# Shaping a nanobody against KAI2

The target is the probable esterase KAI2.

Target sequence: MGIVEEAHNVKILGSGEQTVVLAHGFGTDQSVWKHLVPHLVDDYKIILFDNMGAGTTNPDYFDFERYSSLEGYAYDVIAILEDLKIPGCIYVGHSVSAMIGVTASIARPDLFTKLVTVSASP

Starting nanobody, numbered sequentially along the chain: EVQLVESGGGLVQAGGSLGLSCSASGLDLDLYLFGWYRQAPGKQREFVARIAFLGVTEYADTVKGRFTISRDNAKNTVYLQMNSLKPEDTAVYYCSSSDPFGNEYWGQGTLVTVSS

Co-folded model of the target and the binder:
């Protein structure tokens, strides 16, 4: 497991030819997806991660300059996908993570097959 | 149009507390980074506190443990709670915001005077 995967507490669940990335929002971590995962795990490869700064991540890795726009978060998602050798994914973003997904897909449209926006708490 | 309006400034004695508010309009607060900066007379503007897009907070060393930044999306308001105030905290306090692309917006400021 590479450094970016370890820093973001990346978890891989389920199986399937299509990959779903679940990205948590403000003030939370990947555990918010606990009720959705059972509905996906039989049909999809699921990628869970913590955005940098979540309480579950090492606070020494948080750099306010890198994360002064959504680009820093978006670049991290791209790095996770590249480290995992995932050529394309369905990205599900809660709140601010929906916009992180949009930012990442503009930079690397090849990696994001579909973007799904979740406004309410999962 | 993004507008930031600070309020809550005033005169307070050393050791006292004061809460500042920043009313934000034209924003969805969970899509923006917010900060507080201050400028004392004859000095450069300095960082006080900020809250990142996903809720991580950072404080200047001079205010750590005394000041708390928070936000209330239902009220479109960002707060700075200032405790154990010192005369050197006297300044005009500015609310700032950055959008997802890094563009910056600033309020007009609110004066805080701490008397000894």
């Amino acid at each position: 497991m590479g450094i970016v995967e370890e820093a973001h507490n990346v978890k891989i669940l389920g199986s399937g030819e299509q990959t779903v990335v679940l990205a948590h929002g403000f003030g939370t971590d990947q555990s918010v997806w606990k009720h959705l995962v059972p509905h996906l795990v039989d049909d999809y490869k699921i990628i869970l991660f913590d955005n940098m700064g979540a309480g579950t991540t090492n606070p020494d890795y948080f750099d306010f300059e890198r994360y002064s726009s959504l680009e820093g978060y978006a670049y991290d998602v791209i790095a996770i996908l590249e480290d995992l050798k995932i050529p394309g994914c369905i990205y599900v973003g809660h709140s601010v993570s929906a916009m992180i997904g949009v930012t990442a897909s503009i930079a690397r449209p090849d990696l994001f097959t579909k973007l799904v926006t979740v406004s309410a708490s999962p | 149009e993004v507008q930031l309006v600070e309020s809550g400034g005033g005169l307070v004695q050393a050791g006292g507390s004061l809460g500042l508010s920043c009313s934000a309009s034209g924003l969805d607060l969970d899509l923006y980074l917010f900060g507080w900066y201050r400028q004392a007379p004859g000095k450069q503007r300095e960082f006080v506190a900020r809250i990142a897009f996903l809720g991580v907070t950072e404080y200047a060393d001079t205010v750590k443990g005394r000041f708390t930044i928070s936000r209330d999306n239902a009220k479109n308001t960002v707060y700075l709670q200032m405790n154990s105030l010192k005369p050197e905290d006297t300044a005009v306090y500015y609310c700032s915001s950055s959008d997802p692309f890094g563009n910056e917006y600033w309020g007009q400021g609110t004066l805080v005077t701490v008397s000894s």

All structures and outcomes here are computed rather than measured, with each effect drawn from a comparison of predicted interfaces.

## CDR2 and the target's aromatic residues

The first mutant carries V56G in the binder's CDR2, where valine rests against target G53, F62 and F64. The binder bearing V56G is predicted to engage the target more tightly than the starting design does, and it becomes the running best. Glycine only grazes those residues, but binder L33 now meets target S68 and binder I51 meets target F26. Binder L54 loses its backbone hydrogen bond to target G27, and binder P100 loses both its hydrogen bond and its packing with target L70. Glycine may let the loop settle in a way that outweighs these losses.

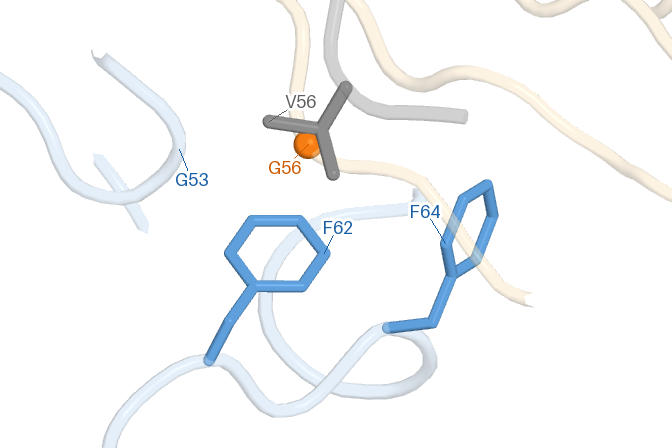
V56G beside target G53, F62 and F64, with the old side chain in gray, the new one in orange and target residues in blue. Each close-up shows one of several predicted models, with close polar atoms joined by dashes; only those that persist from model to model count as bonds in the text.

The replacement R50I changes a binder arginine that lies against target F64. Once R50I is in the sequence, affinity is expected to be far lower. The mutant has no reliably predicted binding position, so no contacts explain the loss. A hydrophobic side chain is apparently not enough to suit this aromatic neighbor.

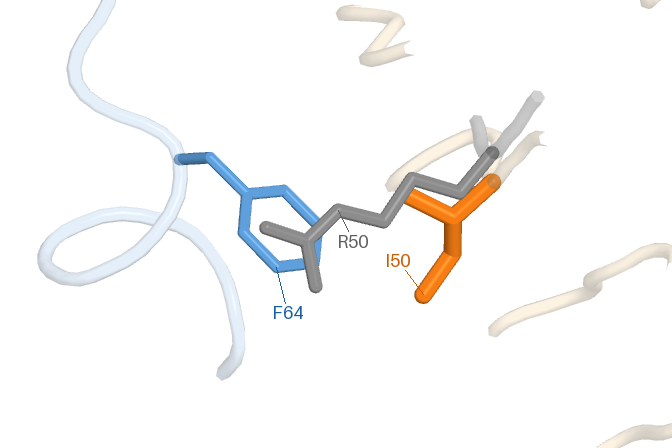
R50I beside target F64.

Binder A52 also touches target F64, and A52V enlarges it. When introduced into this binder, A52V is predicted to impair binding severely. The complex cannot be modelled with confidence, perhaps because a branched side chain crowds a space that fits alanine's methyl group.

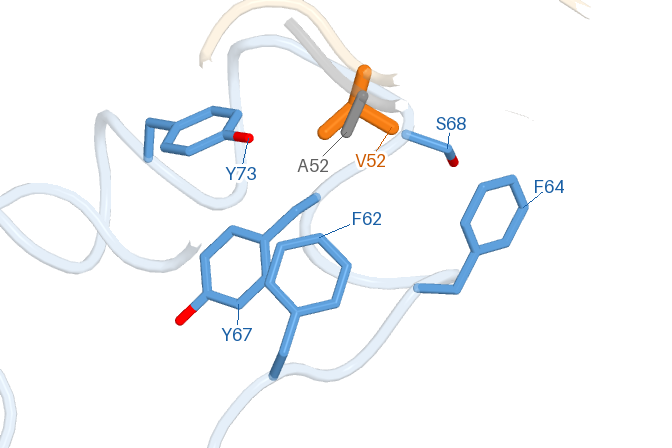
A52V among target F62, F64, Y67, S68 and Y73.

L54K puts lysine in place of the binder leucine nestled against target G25, N51, Y73 and V96. In the prediction, the L54K variant seems to bind far less strongly than the running best. No dependable arrangement emerges. A likely reason is the cost of stripping water from a charged amine in a largely nonpolar site.

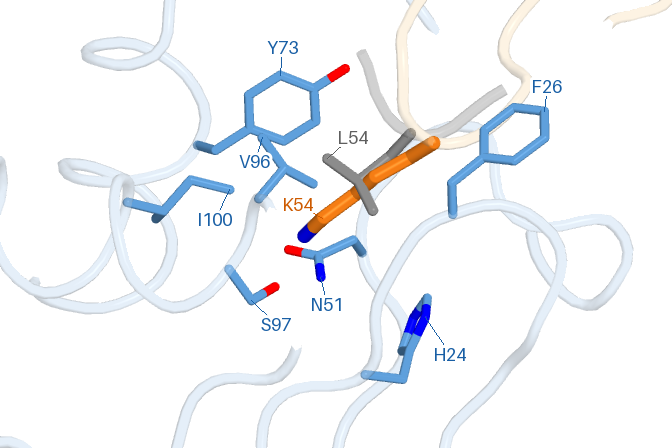
L54K laid onto the earlier design's pose, with target H24, F26, N51, Y73, V96, S97 and I100.

R50Y offers target F64 an aromatic partner in place of the arginine that touches it. The binder bearing R50Y is predicted to engage the target far less tightly than the running best does. Its placement is uncertain. Aromatic rings often pack well together, but rigid tyrosine may not fit where flexible arginine can bend aside.

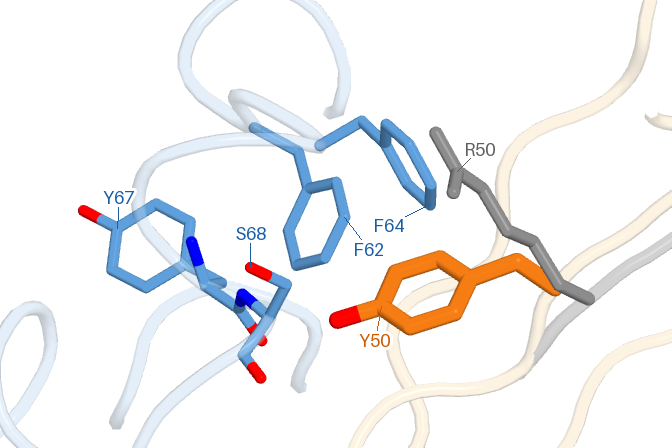
R50Y near target F62, F64, Y67 and S68.

R50V exchanges the same arginine, beside target F64, for valine. With R50V in the sequence, computed affinity is about unchanged, and the running best keeps arginine. Valine still touches target F64, while binder A52 shifts from that ring to target F62. Binder E58 gains a hydrogen bond to the backbone of target F64 but comes near the like charge of target D63, effects that may cancel. The contacts do not explain why valine is tolerated when the similar isoleucine is not.

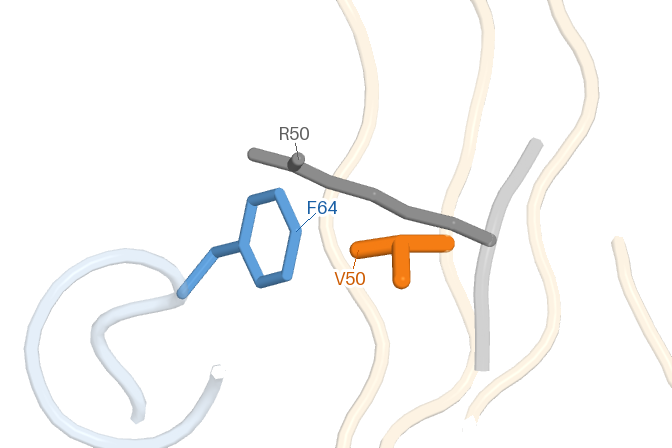
R50V beside target F64.

G56P places proline at the binder glycine that skims target G53, F62 and F64. This replacement greatly impairs predicted binding, leaving no trustworthy model of the complex. Proline restricts the backbone and lacks an amide hydrogen, so it may forbid a loop shape that valine permits and glycine favors.

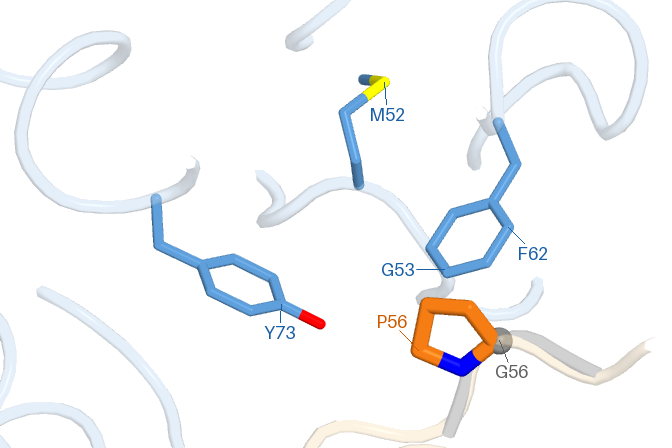
G56P laid onto the earlier design's pose, with target M52, G53, F62 and Y73.

E58H replaces a binder glutamate that leans on target F64. It seems from the modelling that the E58H variant binds much less strongly than the running best. It finds no clear seat on the target, so the cause could be either the lost negative charge or the shape of the ring.

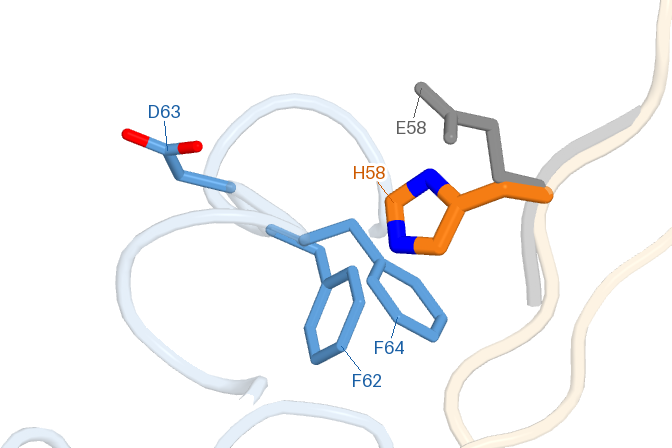
E58H laid onto the earlier design's pose, with target F62, D63 and F64.

R50G removes altogether the arginine side chain that meets target F64. The binder bearing R50G is predicted to engage the target more tightly than the running best does, and the replacement is carried forward with V56G. Glycine hardly reaches F64, but binder A52 adds contact with target F62, and binder P100 settles against target L70 and M99. The vacated space probably lets other parts of the binder fit better, although size alone does not account for the results at position 50.

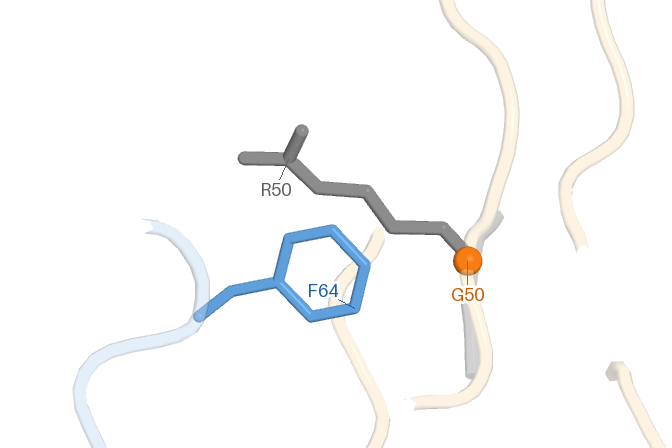
R50G beside target F64.

## CDR1 and CDR3 against the target's helices

The next mutant combines L31I in CDR1 with P100Y in CDR3. Binder L31 touches target V96 and M99, and binder P100 touches target L70 and M99. Once both are in the sequence, affinity is expected to be lower, so neither is kept. Tyrosine retains proline's partners, but isoleucine makes no lasting contact, and a hydrogen bond that the running best forms between its L54 backbone and target Y73 disappears. Lost packing at position 31 is a plausible cause, though the effects of the two replacements cannot be separated.

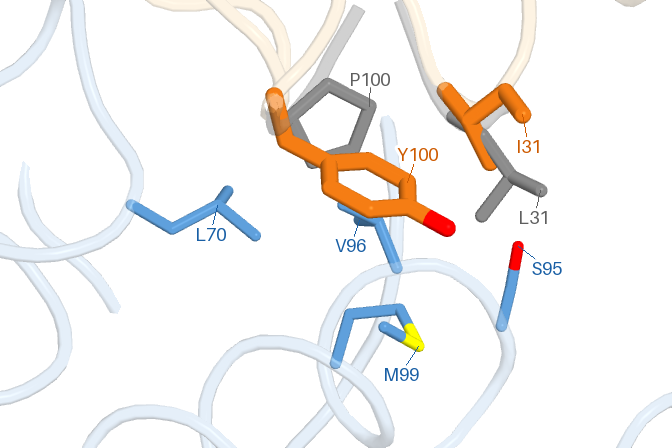
L31I and P100Y with target L70, S95, V96 and M99.

## CDR2 around target F26, F64 and Y73

A52G deletes the binder methyl group that sits against target F62 and F64. When introduced into this binder, A52G has essentially no effect on predicted binding, and alanine stays. Glycine only brushes target F26, F62 and F64, while the backbone of binder L54 trades its hydrogen bond with target Y73 for one with target G27. Taken with A52V, this suggests that smallness matters more here than the methyl group's packing.

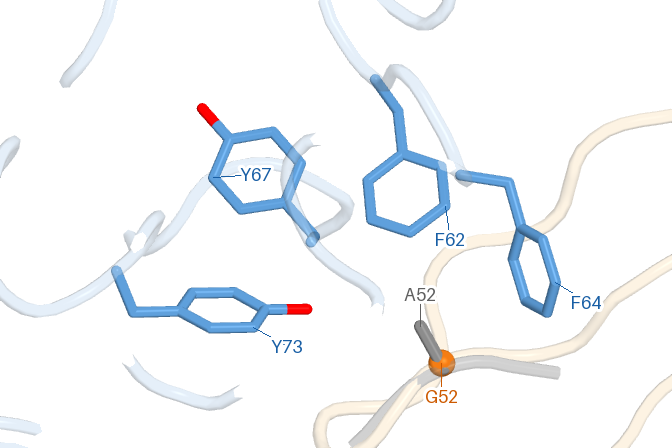
A52G among target F62, F64, Y67 and Y73.

E58D shortens the binder's acidic side chain next to target F64. The E58D variant appears, by prediction, to bind more strongly than the running best, and takes its place. Aspartate touches both F62 and F64 of the target. Binder L54 reaches target I100 and switches its backbone hydrogen bond from target Y73 to G27, while binder F53 loses contact with target Y73 and V96. The shorter acid may fit the phenylalanines more snugly in this setting while preserving the charge.

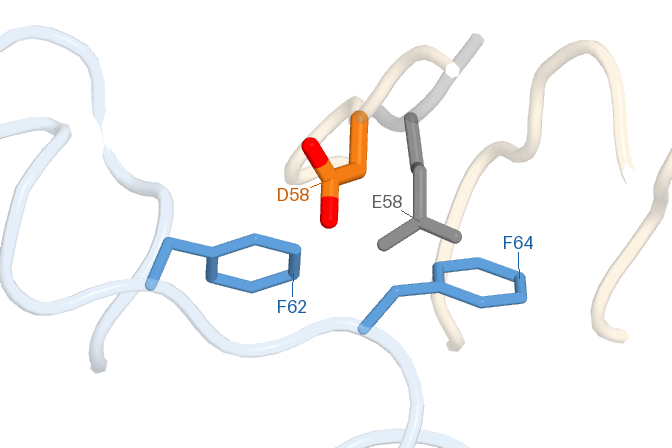
E58D beside target F62 and F64.

D58L swaps that aspartate, in contact with target F62 and F64, for a nonpolar residue of similar shape. The binder bearing D58L is predicted to engage the target far less tightly than the running best does. No convincing complex forms in the model. Since histidine also fares badly, position 58 seems to need an acid despite its aromatic neighbors.

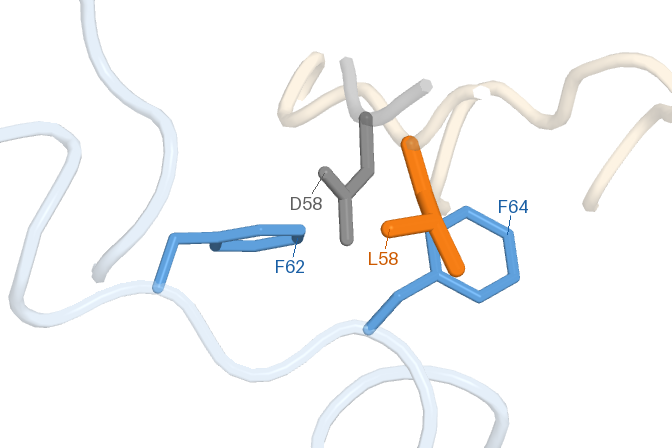
D58L beside target F62 and F64.

L54I moves the branch point of the binder leucine that contacts target G25, N51, Y73, V96 and I100 and forms a backbone hydrogen bond with target G27. Once L54I is in the sequence, modelled affinity is about the same, and the running best stands. Isoleucine gives up target V96 and I100, keeps the other contacts and adds a backbone hydrogen bond to target Y73. Binder F53 regains target Y73 and V96, while binder D58 leaves target F62. These gains and losses appear to balance.

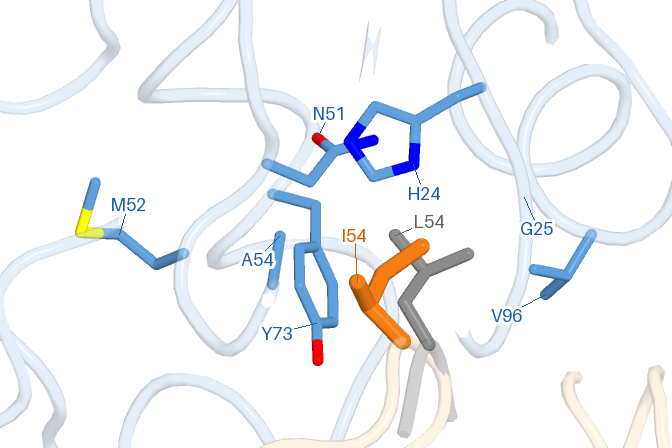
L54I among target H24, G25, N51, M52, A54, Y73 and V96.

Another mutant pairs L54I with I51S. Binder I51 lies against target F26, and binder L54 has the contacts just described. Introduced together, the replacements improve predicted binding, and both are carried forward. The changes seen with L54I alone recur. In addition, serine makes only glancing contact with target F26 and F64, and binder D30 now rests against F26. Because L54I alone is neutral, the gain points to I51S, by itself or in cooperation with isoleucine. The smaller residue may let CDR1 approach target F26.

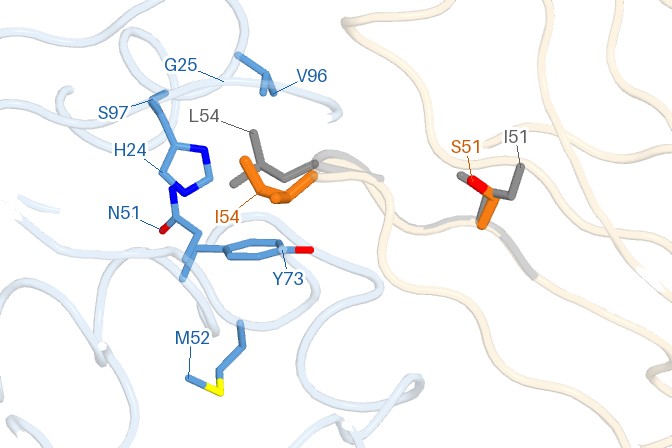
I51S and L54I with target H24, G25, N51, M52, Y73, V96 and S97.

D58E restores glutamate where the binder's aspartate now touches only target F64. It seems from the prediction that the D58E variant binds about as strongly as the running best, so aspartate remains. Glutamate makes the same contact. Aspartate's earlier advantage may have depended on reaching target F62, which neither acid does here.

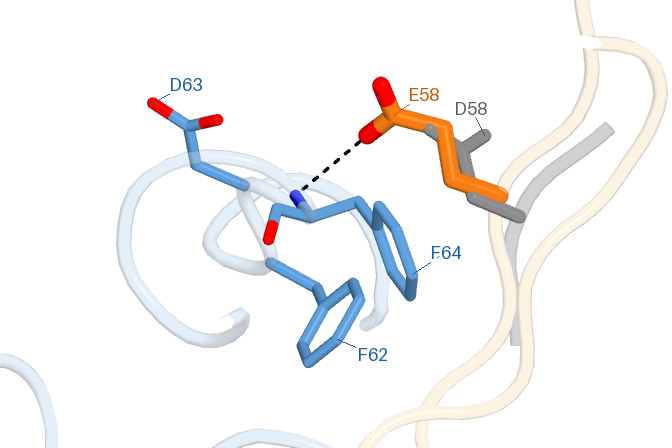
D58E beside target F62, D63 and F64.

G50S adds a small polar side chain to the binder glycine that scarcely meets target F64. The binder bearing G50S is expected to engage the target far less tightly than the running best does. Its position is unresolved, so contacts offer no explanation. The interface may now depend on glycine's lack of bulk or its backbone freedom, although an earlier design accommodates arginine or valine.

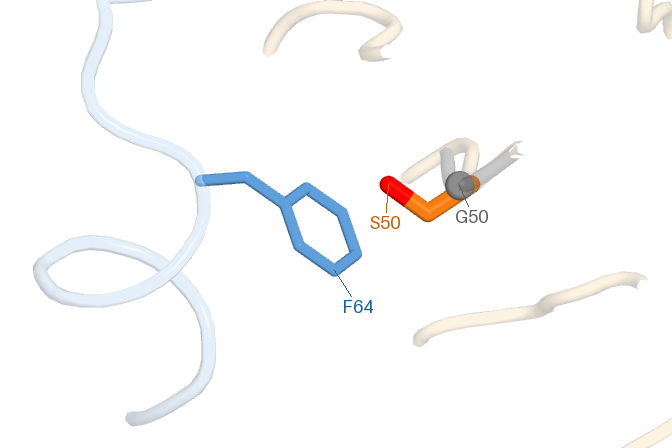
G50S laid onto the earlier design's pose, beside target F64.

## The base of CDR3

S98T adds a methyl group to a binder serine that has no persistent contact with the target. Once S98T is in the sequence, affinity is predicted to be higher, and the replacement is kept. Threonine makes no stable contact either, but binder L31 gains one with target S95. The effect is probably indirect, with the branched side chain perhaps steadying CDR3 and the neighboring CDR1.

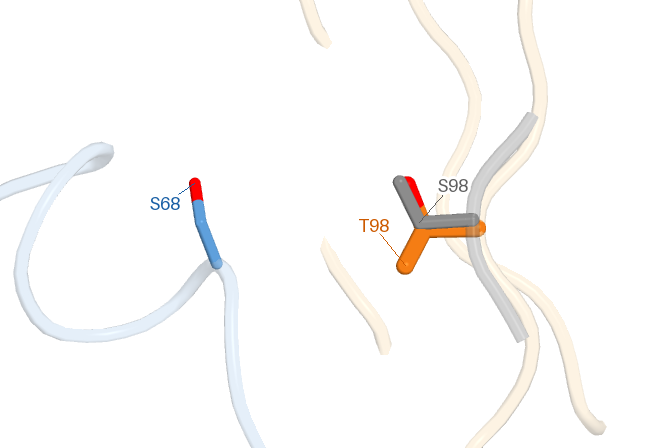
S98T with target S68.

## The interface as a whole

The best design carries R50G, I51S, L54I, V56G, E58D and S98T. It is predicted to bind far better than the starting nanobody, and its interface is modelled with confidence.

Final sequence: EVQLVESGGGLVQAGGSLGLSCSASGLDLDLYLFGWYRQAPGKQREFVAGSAFIGGTDYADTVKGRFTISRDNAKNTVYLQMNSLKPEDTAVYYCSSTDPFGNEYWGQGTLVTVSS

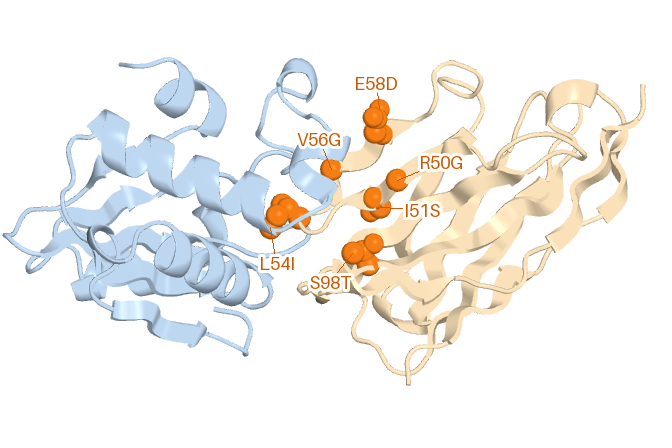
The final complex, with the target in pale blue, the binder in pale orange and side chains that differ from the start as orange spheres.

The predictions favor a binder that presents hydrophobic residues at the tip of CDR2. Binder F53 lies across target S68, S69, L70, Y73 and V96. Binder position 54 suits leucine or isoleucine, and the final isoleucine fits against target G25, N51 and Y73 while its backbone forms hydrogen bonds with G27 and Y73. Binder L33, F47, A52 and D58 gather around target F64, and binder D30 and R71 meet target F26. On the other loops, the predictions support keeping binder L31 against target S95 and V96, and binder P100 against target L70 and M99.

Around these contacts, the predictions mostly favor small binder residues: glycine at 50 and 56, serine at 51 alongside I54, and alanine or glycine at 52. They also favor an acid at 58 and threonine at 98. They disfavor isoleucine, tyrosine or serine at 50, valine at 52, lysine at 54, proline at 56, histidine or leucine at 58, and the pairing of L31I with P100Y. Near target F62 and F64, predicted binding gains more from leaving room for the rings than from adding hydrophobic bulk against them.